An isoleucine on a strand of the target, a YopX family protein from Lactobacillales, lies at the heart of this site, where both a strand and the helix of a 68-residue minibinder meet it.

Target sequence: MATMIKFRAWNGYRKIMADYVSAIQNGDTQGTPSSVNVIVDGKNETWDIKNDDVELLKFTGLKDMNGKDIYEGDILENRKYRSTVKFANGKFLADVVGTISRFDLIGETHGSKVIGNVHQNPEISEE

Starting binder: DEEIKVELEEVEYRGLRVSPYAEVKDGILYVRLVNDGEEIEVVPVEVKNSTEEQIKAIAEWIIKQLQR

Computed backbone of the complex, before any changes:
Amino acid sequence: MATMIKFRAWNGYRKIMADYVSAIQNGDTQGTPSSVNVIVDGKNETWDIKNDDVELLKFTGLKDMNGKDIYEGDILENRKYRSTVKFANGKFLADVVGTISRFDLIGETHGSKVIGNVHQNPEISEE
Amino acid sequence: DEEIKVELEEVEYRGLRVSPYAEVKDGILYVRLVNDGEEIEVVPVEVKNSTEEQIKAIAEWIIKQLQR
Repeated sequence: MATMIKFRAWNGYRKIMADYVSAIQNGDTQGTPSSVNVIVDGKNETWDIKNDDVELLKFTGLKDMNGKDIYEGDILENRKYRSTVKFANGKFLADVVGTISRFDLIGETHGSKVIGNVHQNPEISEE
Repeated sequence: DEEIKVELEEVEYRGLRVSPYAEVKDGILYVRLVNDGEEIEVVPVEVKNSTEEQIKAIAEWIIKQLQR
């Protein structure tokens, strides 16, 4: 009944995307998390949130037309256009590339597929 | 068997009033988002050797990530 939410992680220092965040660890002060354990190609790695410039990207709870999980920052493609997945005003949105148009993501899943994301494929979001 | 259960401050999330809580079972932290008595979202992550205060801090941080 409840949607299970997970995070993908972008390492801004190494410029790589982890498949998901498996663990979160506190630091030694203030209780703020210092590091995350991530899965990259089936292997555990530990990333320092601050030093590795880690950005968490949340699972939207939605799947594309092929059943692939849609994450924040993903680039979607349908027959007409490409869009980027963003979270704003309490909603996941599909921002149409090259326009000012924004659609509710829930209405875009049916005919769209994930073709990349803005971190690994910034050139795709510029077309 | 280190069961921890912590209620968290109510937040607005996705247009809803959410009453979150965190619980740890078998080394897994579950941050559960509850609206009107119904769990709508759950975030599971592994945690290690954490005090109740550390669990609360992690769960609050997770909620902030969800709200961004």

All structures and changes in binding described here are a computer model's predictions, not observations.

That isoleucine is target I24, surrounded by binder V45, I58, W61 and I62. The binder's fifth strand forms backbone hydrogen bonds with target T3 and I5 at one end, and with target S22 and I24 at the other. Every mutation is made in the parent sequence, the best binder so far.

Problem. How does E46Q/V47M/I62M, spanning the fifth strand, the following loop and the helix, compare with the start?

Solution. It comes out far behind in the prediction. Q46 trades the backbone bond to target S22 for one to N26, and also bonds to target Q25. M47 leans on target N26, while M62 loses target F7. The strand appears to slip, though no single mutation can be blamed.

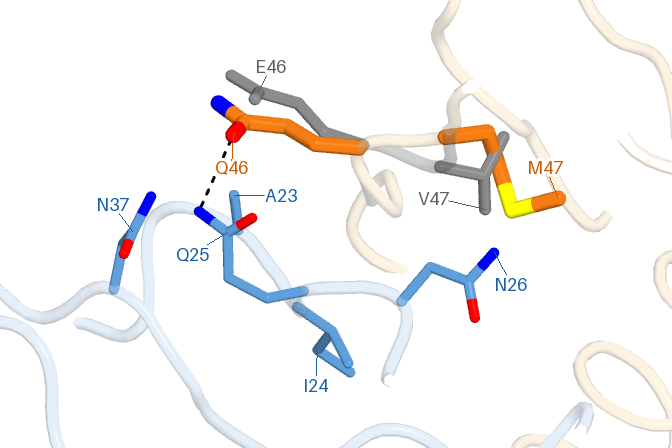
E46Q/V47M near target A23, I24, Q25 and N26, with the old binder laid onto the new pose, old side chains gray, new ones orange and target residues blue. Throughout, dashed lines are the polar contacts of just the one model drawn; a bond that most other predictions lack is treated as absent in the text.

Problem. What does E46M do alone?

Solution. The prediction puts it level with the parent sequence. Methionine keeps both backbone bonds, to target S22 and I24, and rests against target S22 as well as A23. The glutamate's charge seems dispensable.

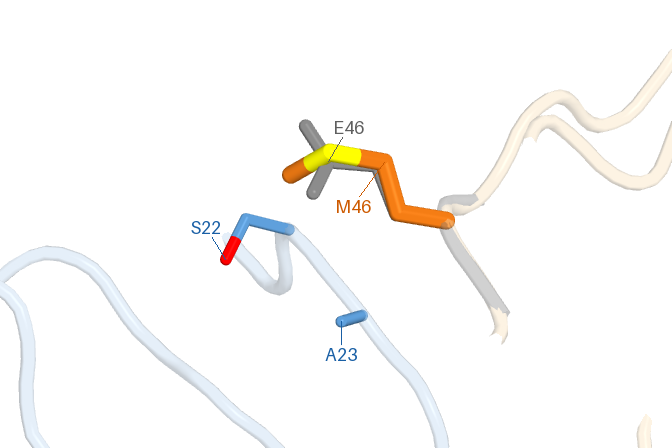
E46M beside target S22 and A23.

Problem. What if E46R reverses that charge?

Solution. This design comes out behind in the prediction. Arginine still touches target A23 and bonds to I24, but the backbone bond to target S22 disappears. Incomplete strand pairing is a plausible cause.

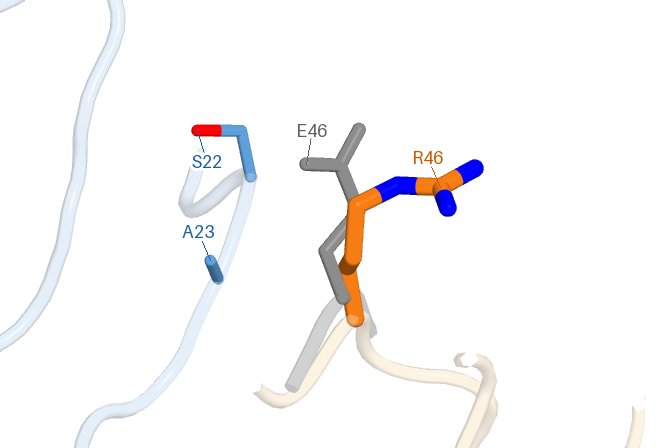
E46R beside target S22 and A23.

Problem. How does R14V, in a binder loop, fare?

Solution. It falls far behind in the prediction. Arginine lies across target F87, G90 and F92, whereas valine packs against only F92 and bonds to the G90 backbone. Binder Y13 gains contacts, but binder I40 and V42 lose their bonds to target T3. A short side chain may pull the loop inward at the strand's expense.

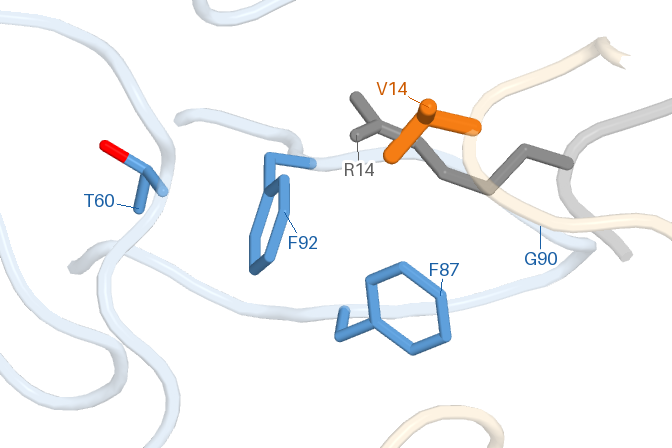
R14V among target T60, F87, G90 and F92.

Problem. What about R14Q, which is longer than valine and polar?

Solution. In the prediction it comes out behind the parent sequence. Glutamine touches target G90 but neither phenylalanine, and a new salt bridge between binder E41 and target K58 does not compensate. Arginine's reach and flat, charged tip probably suit these aromatic rings.

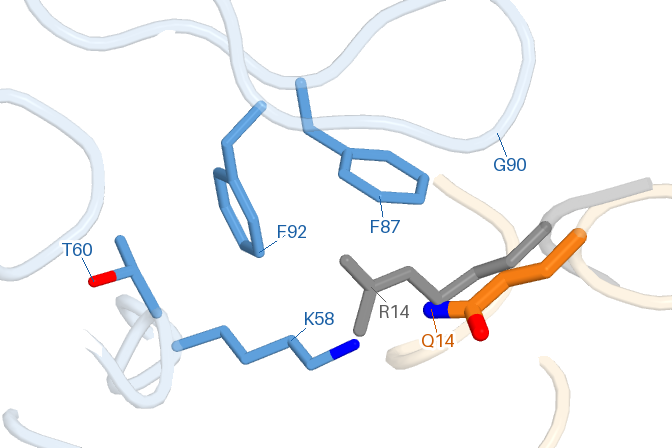
R14Q with target K58, F87, G90 and F92.

Problem. What follows when E41Q removes a charge from the fifth strand?

Solution. Predicted binding is about unchanged. Q41 takes over the backbone bonds to target T3 and I5 from binder I40 and V42, which now rest against I5. This end of the strand seems to accept an alternative pairing.

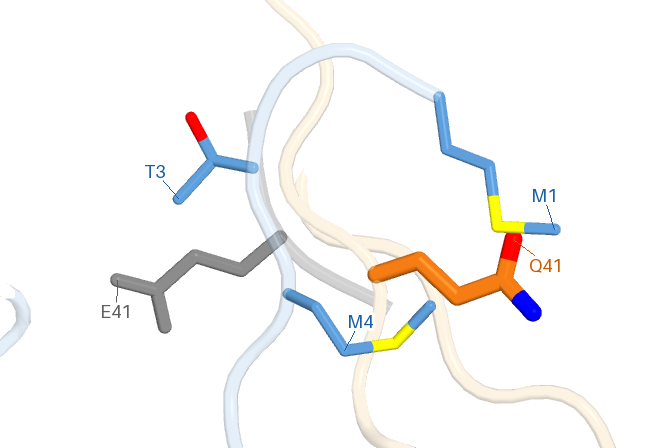
E41Q near target M1, T3 and M4, with the old binder laid onto the new pose.

Problem. Where does E3D/V45I/S50P, altering two strands and a loop, place?

Solution. It comes out level in the prediction. Binder positions 3 and 50 make no lasting target contact before or after. I45 reaches beyond target I24 to V21, S22 and A23, but the design shows no net benefit from this wider coverage.

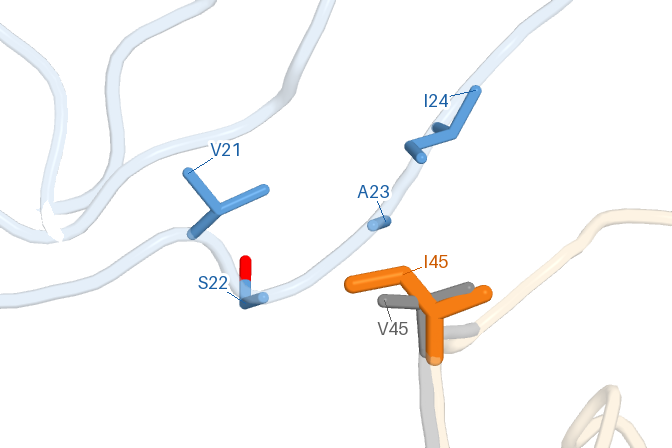
V45I against target V21, S22, A23 and I24.

Problem. How does E39K/P44Y/I55L, with two mutations in the fifth strand and one in the helix, perform?

Solution. It lands far behind in the prediction, with no reliable placement on the target. In the parent sequence, P44 sits against target M4, E39 grazes target A2, and I55 has no steady target partner. Tyrosine might crowd the proline's spot, but the cause cannot be isolated.

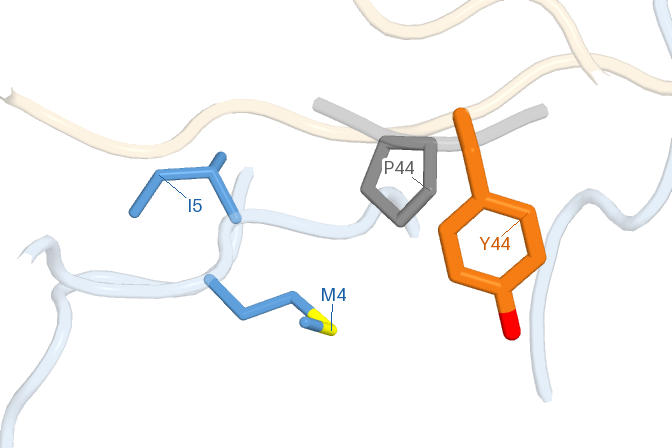
P44Y near target M4 and I5, with the variant laid onto the earlier design's pose.

Problem. What is the effect of E38R, early in the fifth strand?

Solution. The design ties with the parent sequence in the prediction. Glutamate only brushes target M1 and arginine finds no stable partner, so charge probably matters little here.

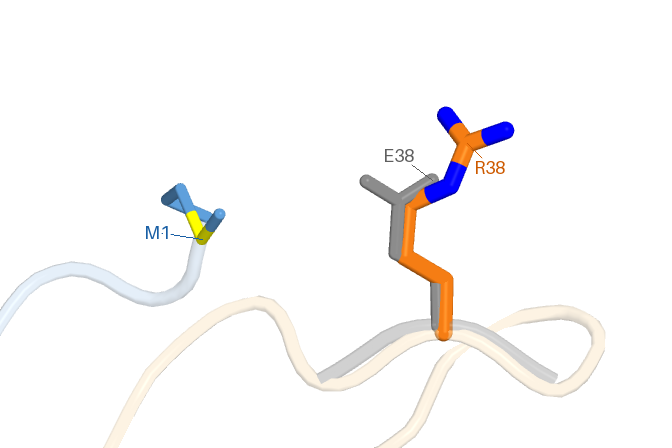
E38R near target M1.

Problem. And the same reversal one residue along, E39R?

Solution. This too comes out level in the prediction. Where glutamate skims target A2, R39 bonds to the backbone of target T3, replacing binder I40 and V42 there, and binder E41 bonds to target I5. One pairing apparently substitutes for another.

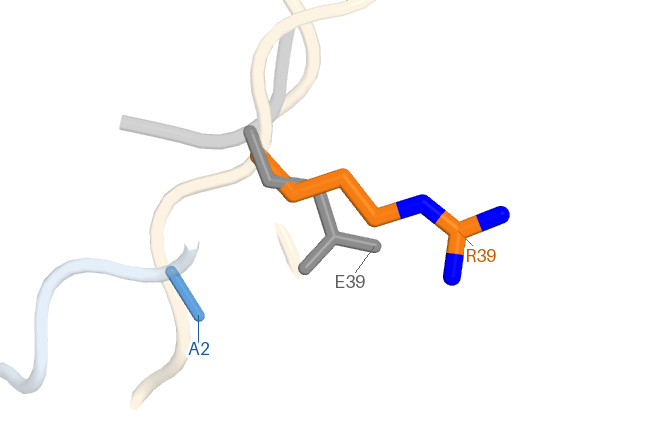
E39R near target A2.

Problem. How does V42A/Q54D/L66I, in the fifth strand and toward both ends of the helix, compare?

Solution. The prediction leaves it far behind, and its bound position is uncertain. All three original residues touch the target: V42 pairs with target T3 and I5, Q54 meets target N26, and L66 contacts target F7 and K58. Alanine favors strands less than valine, and aspartate and isoleucine favor helices less than the residues they replace, so any could contribute.

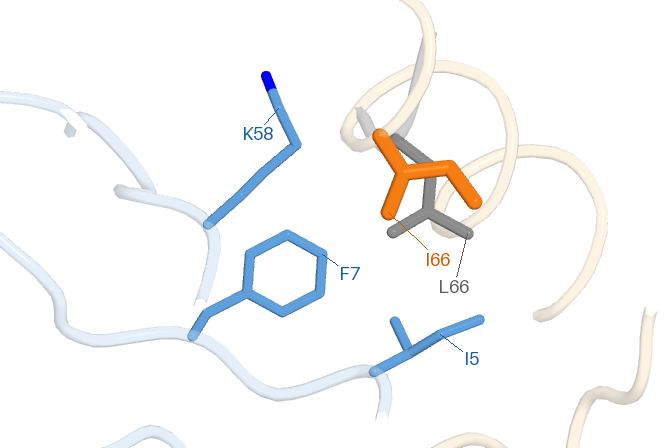
L66I with target I5, F7 and K58.

Problem. What does E41L, a hydrophobic swap in the fifth strand, do?

Solution. It draws level in the prediction. Leucine rests on target I5 as glutamate does, and binder E39 settles against target A2. A greasier side chain seems to add little here.

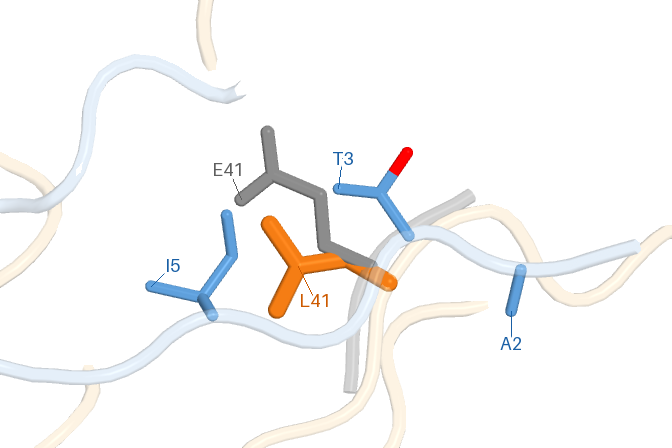
E41L beside target A2, T3 and I5.

Problem. What happens when V45A shortens a side chain farther along?

Solution. It comes out far behind in the prediction, and no dependable complex emerges. Valine covers target I24 and favors strand geometry, and alanine probably serves both purposes poorly.

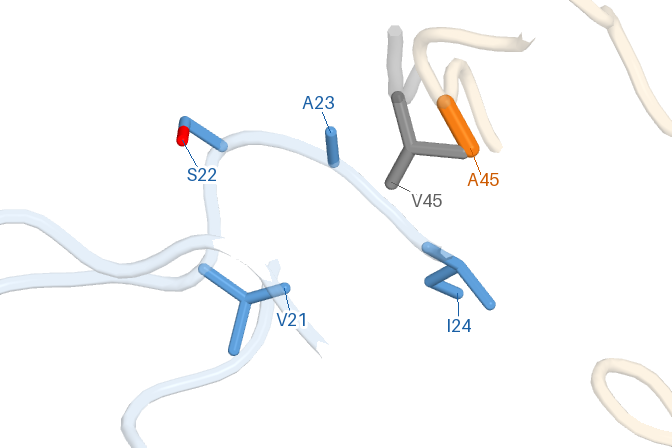
V45A with target V21, S22, A23 and I24.

Problem. How does E41G, which removes a side chain altogether, fare?

Solution. It comes out ahead in the prediction and joins the parent sequence. G41 only grazes target A2, T3 and I5, but binder L33 and L66 now close on I5. Binder E39 gains target A2, while binder R14 loses target G90. Since glutamine and leucine change little, the benefit may come from making room for other residues to pack.

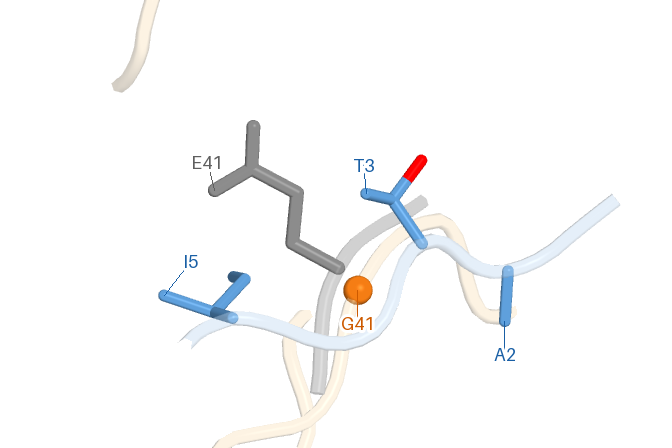
E41G beside target A2, T3 and I5.

Problem. With G41 in place, what does V43L/E46D/V47F do to the fifth strand and following loop?

Solution. The design drops far behind in the prediction. L43 retains target I5 and F47 merely skims target I24 and N26, but D46 loses both backbone bonds. Binder P44 also leaves target M4, and binder I62 leaves target F7. The strand seems to loosen, though the mutations cannot be separated.

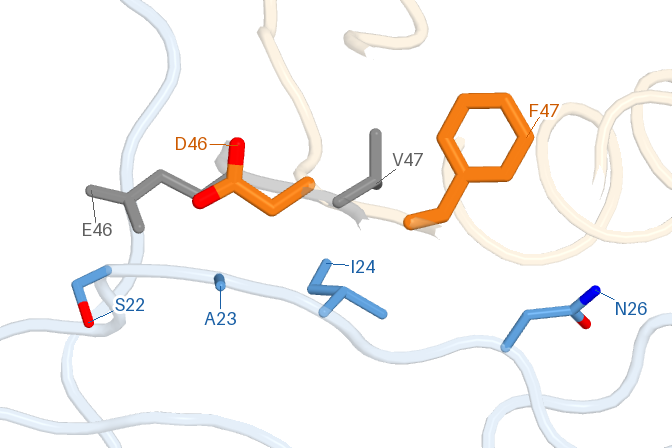
E46D/V47F near target S22, A23, I24 and N26.

Problem. How does V45A fare in this parent sequence?

Solution. Again it finishes far behind in the prediction. Alanine still touches target I24, but binder I62 loses target F7. Valine's bulk may help seat the neighboring helix.

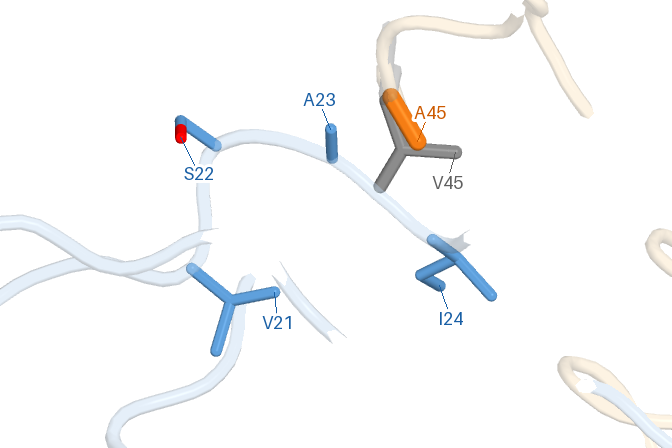
V45A against target V21, S22, A23 and I24.

Problem. Where does E2P/E39V/E46G, removing glutamates near the amino terminus and in the fifth strand, place?

Solution. It comes out ahead in the prediction, and all three mutations are carried forward. Position 2 stays out of steady contact, and V39 touches target A2 more lightly than glutamate does. G46 gives up packing on target A23 but keeps the backbone bonds to S22 and I24, while binder R14 regains target G90. These contacts do not clearly explain the gain or assign it to one mutation.

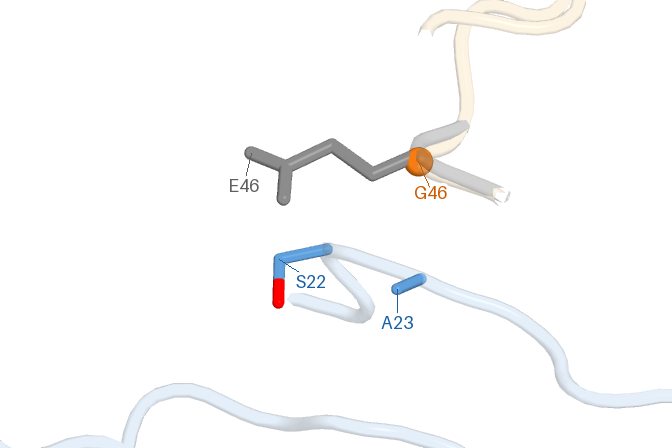
E46G beside target S22 and A23.

Problem. What does Q67Y do at the end of the helix?

Solution. It comes out far behind in the prediction. Glutamine and tyrosine alike only brush target F87, so the contacts leave this loss unexplained.

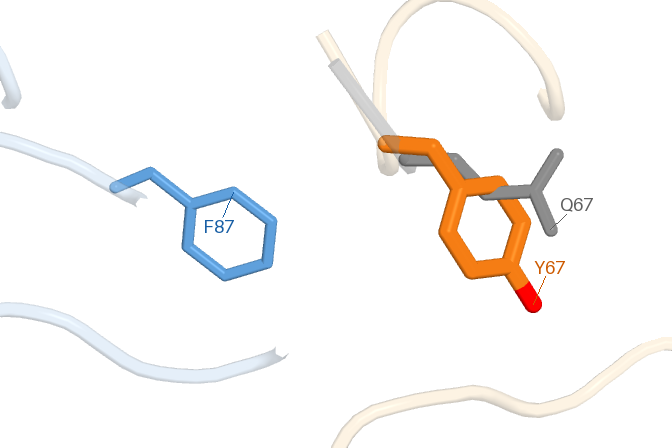
Q67Y near target F87.

The best design carries E2P/E39V/E41G/E46G and comes out far ahead of the start in the prediction, with a confidently modelled interface.

Final binder: DPEIKVELEEVEYRGLRVSPYAEVKDGILYVRLVNDGEVIGVVPVGVKNSTEEQIKAIAEWIIKQLQR

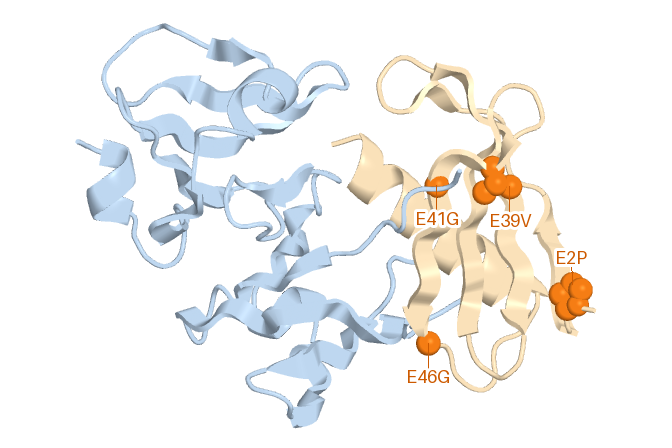
The final complex, with the target pale blue, the binder pale orange and side chains that differ from the start as orange spheres.

Against this target, the predictions favor a binder strand that pairs with target T3 and I5 through positions 40 and 42, and with target S22 and I24 through position 46. The first pairing can shift, whereas designs that lose the S22 bond fall behind. Glycine is favored at binder position 41, and glutamate, methionine or glycine can serve at 46.

They also favor hydrophobic cover for target I24, I5 and F7, supplied by valine or isoleucine at binder position 45 together with L33, V43, I58, W61, I62 and L66. Binder R14 is preferred over target F87 and F92. The mutations to avoid are alanine at 45, valine or glutamine at 14, arginine at 46 and tyrosine at 67.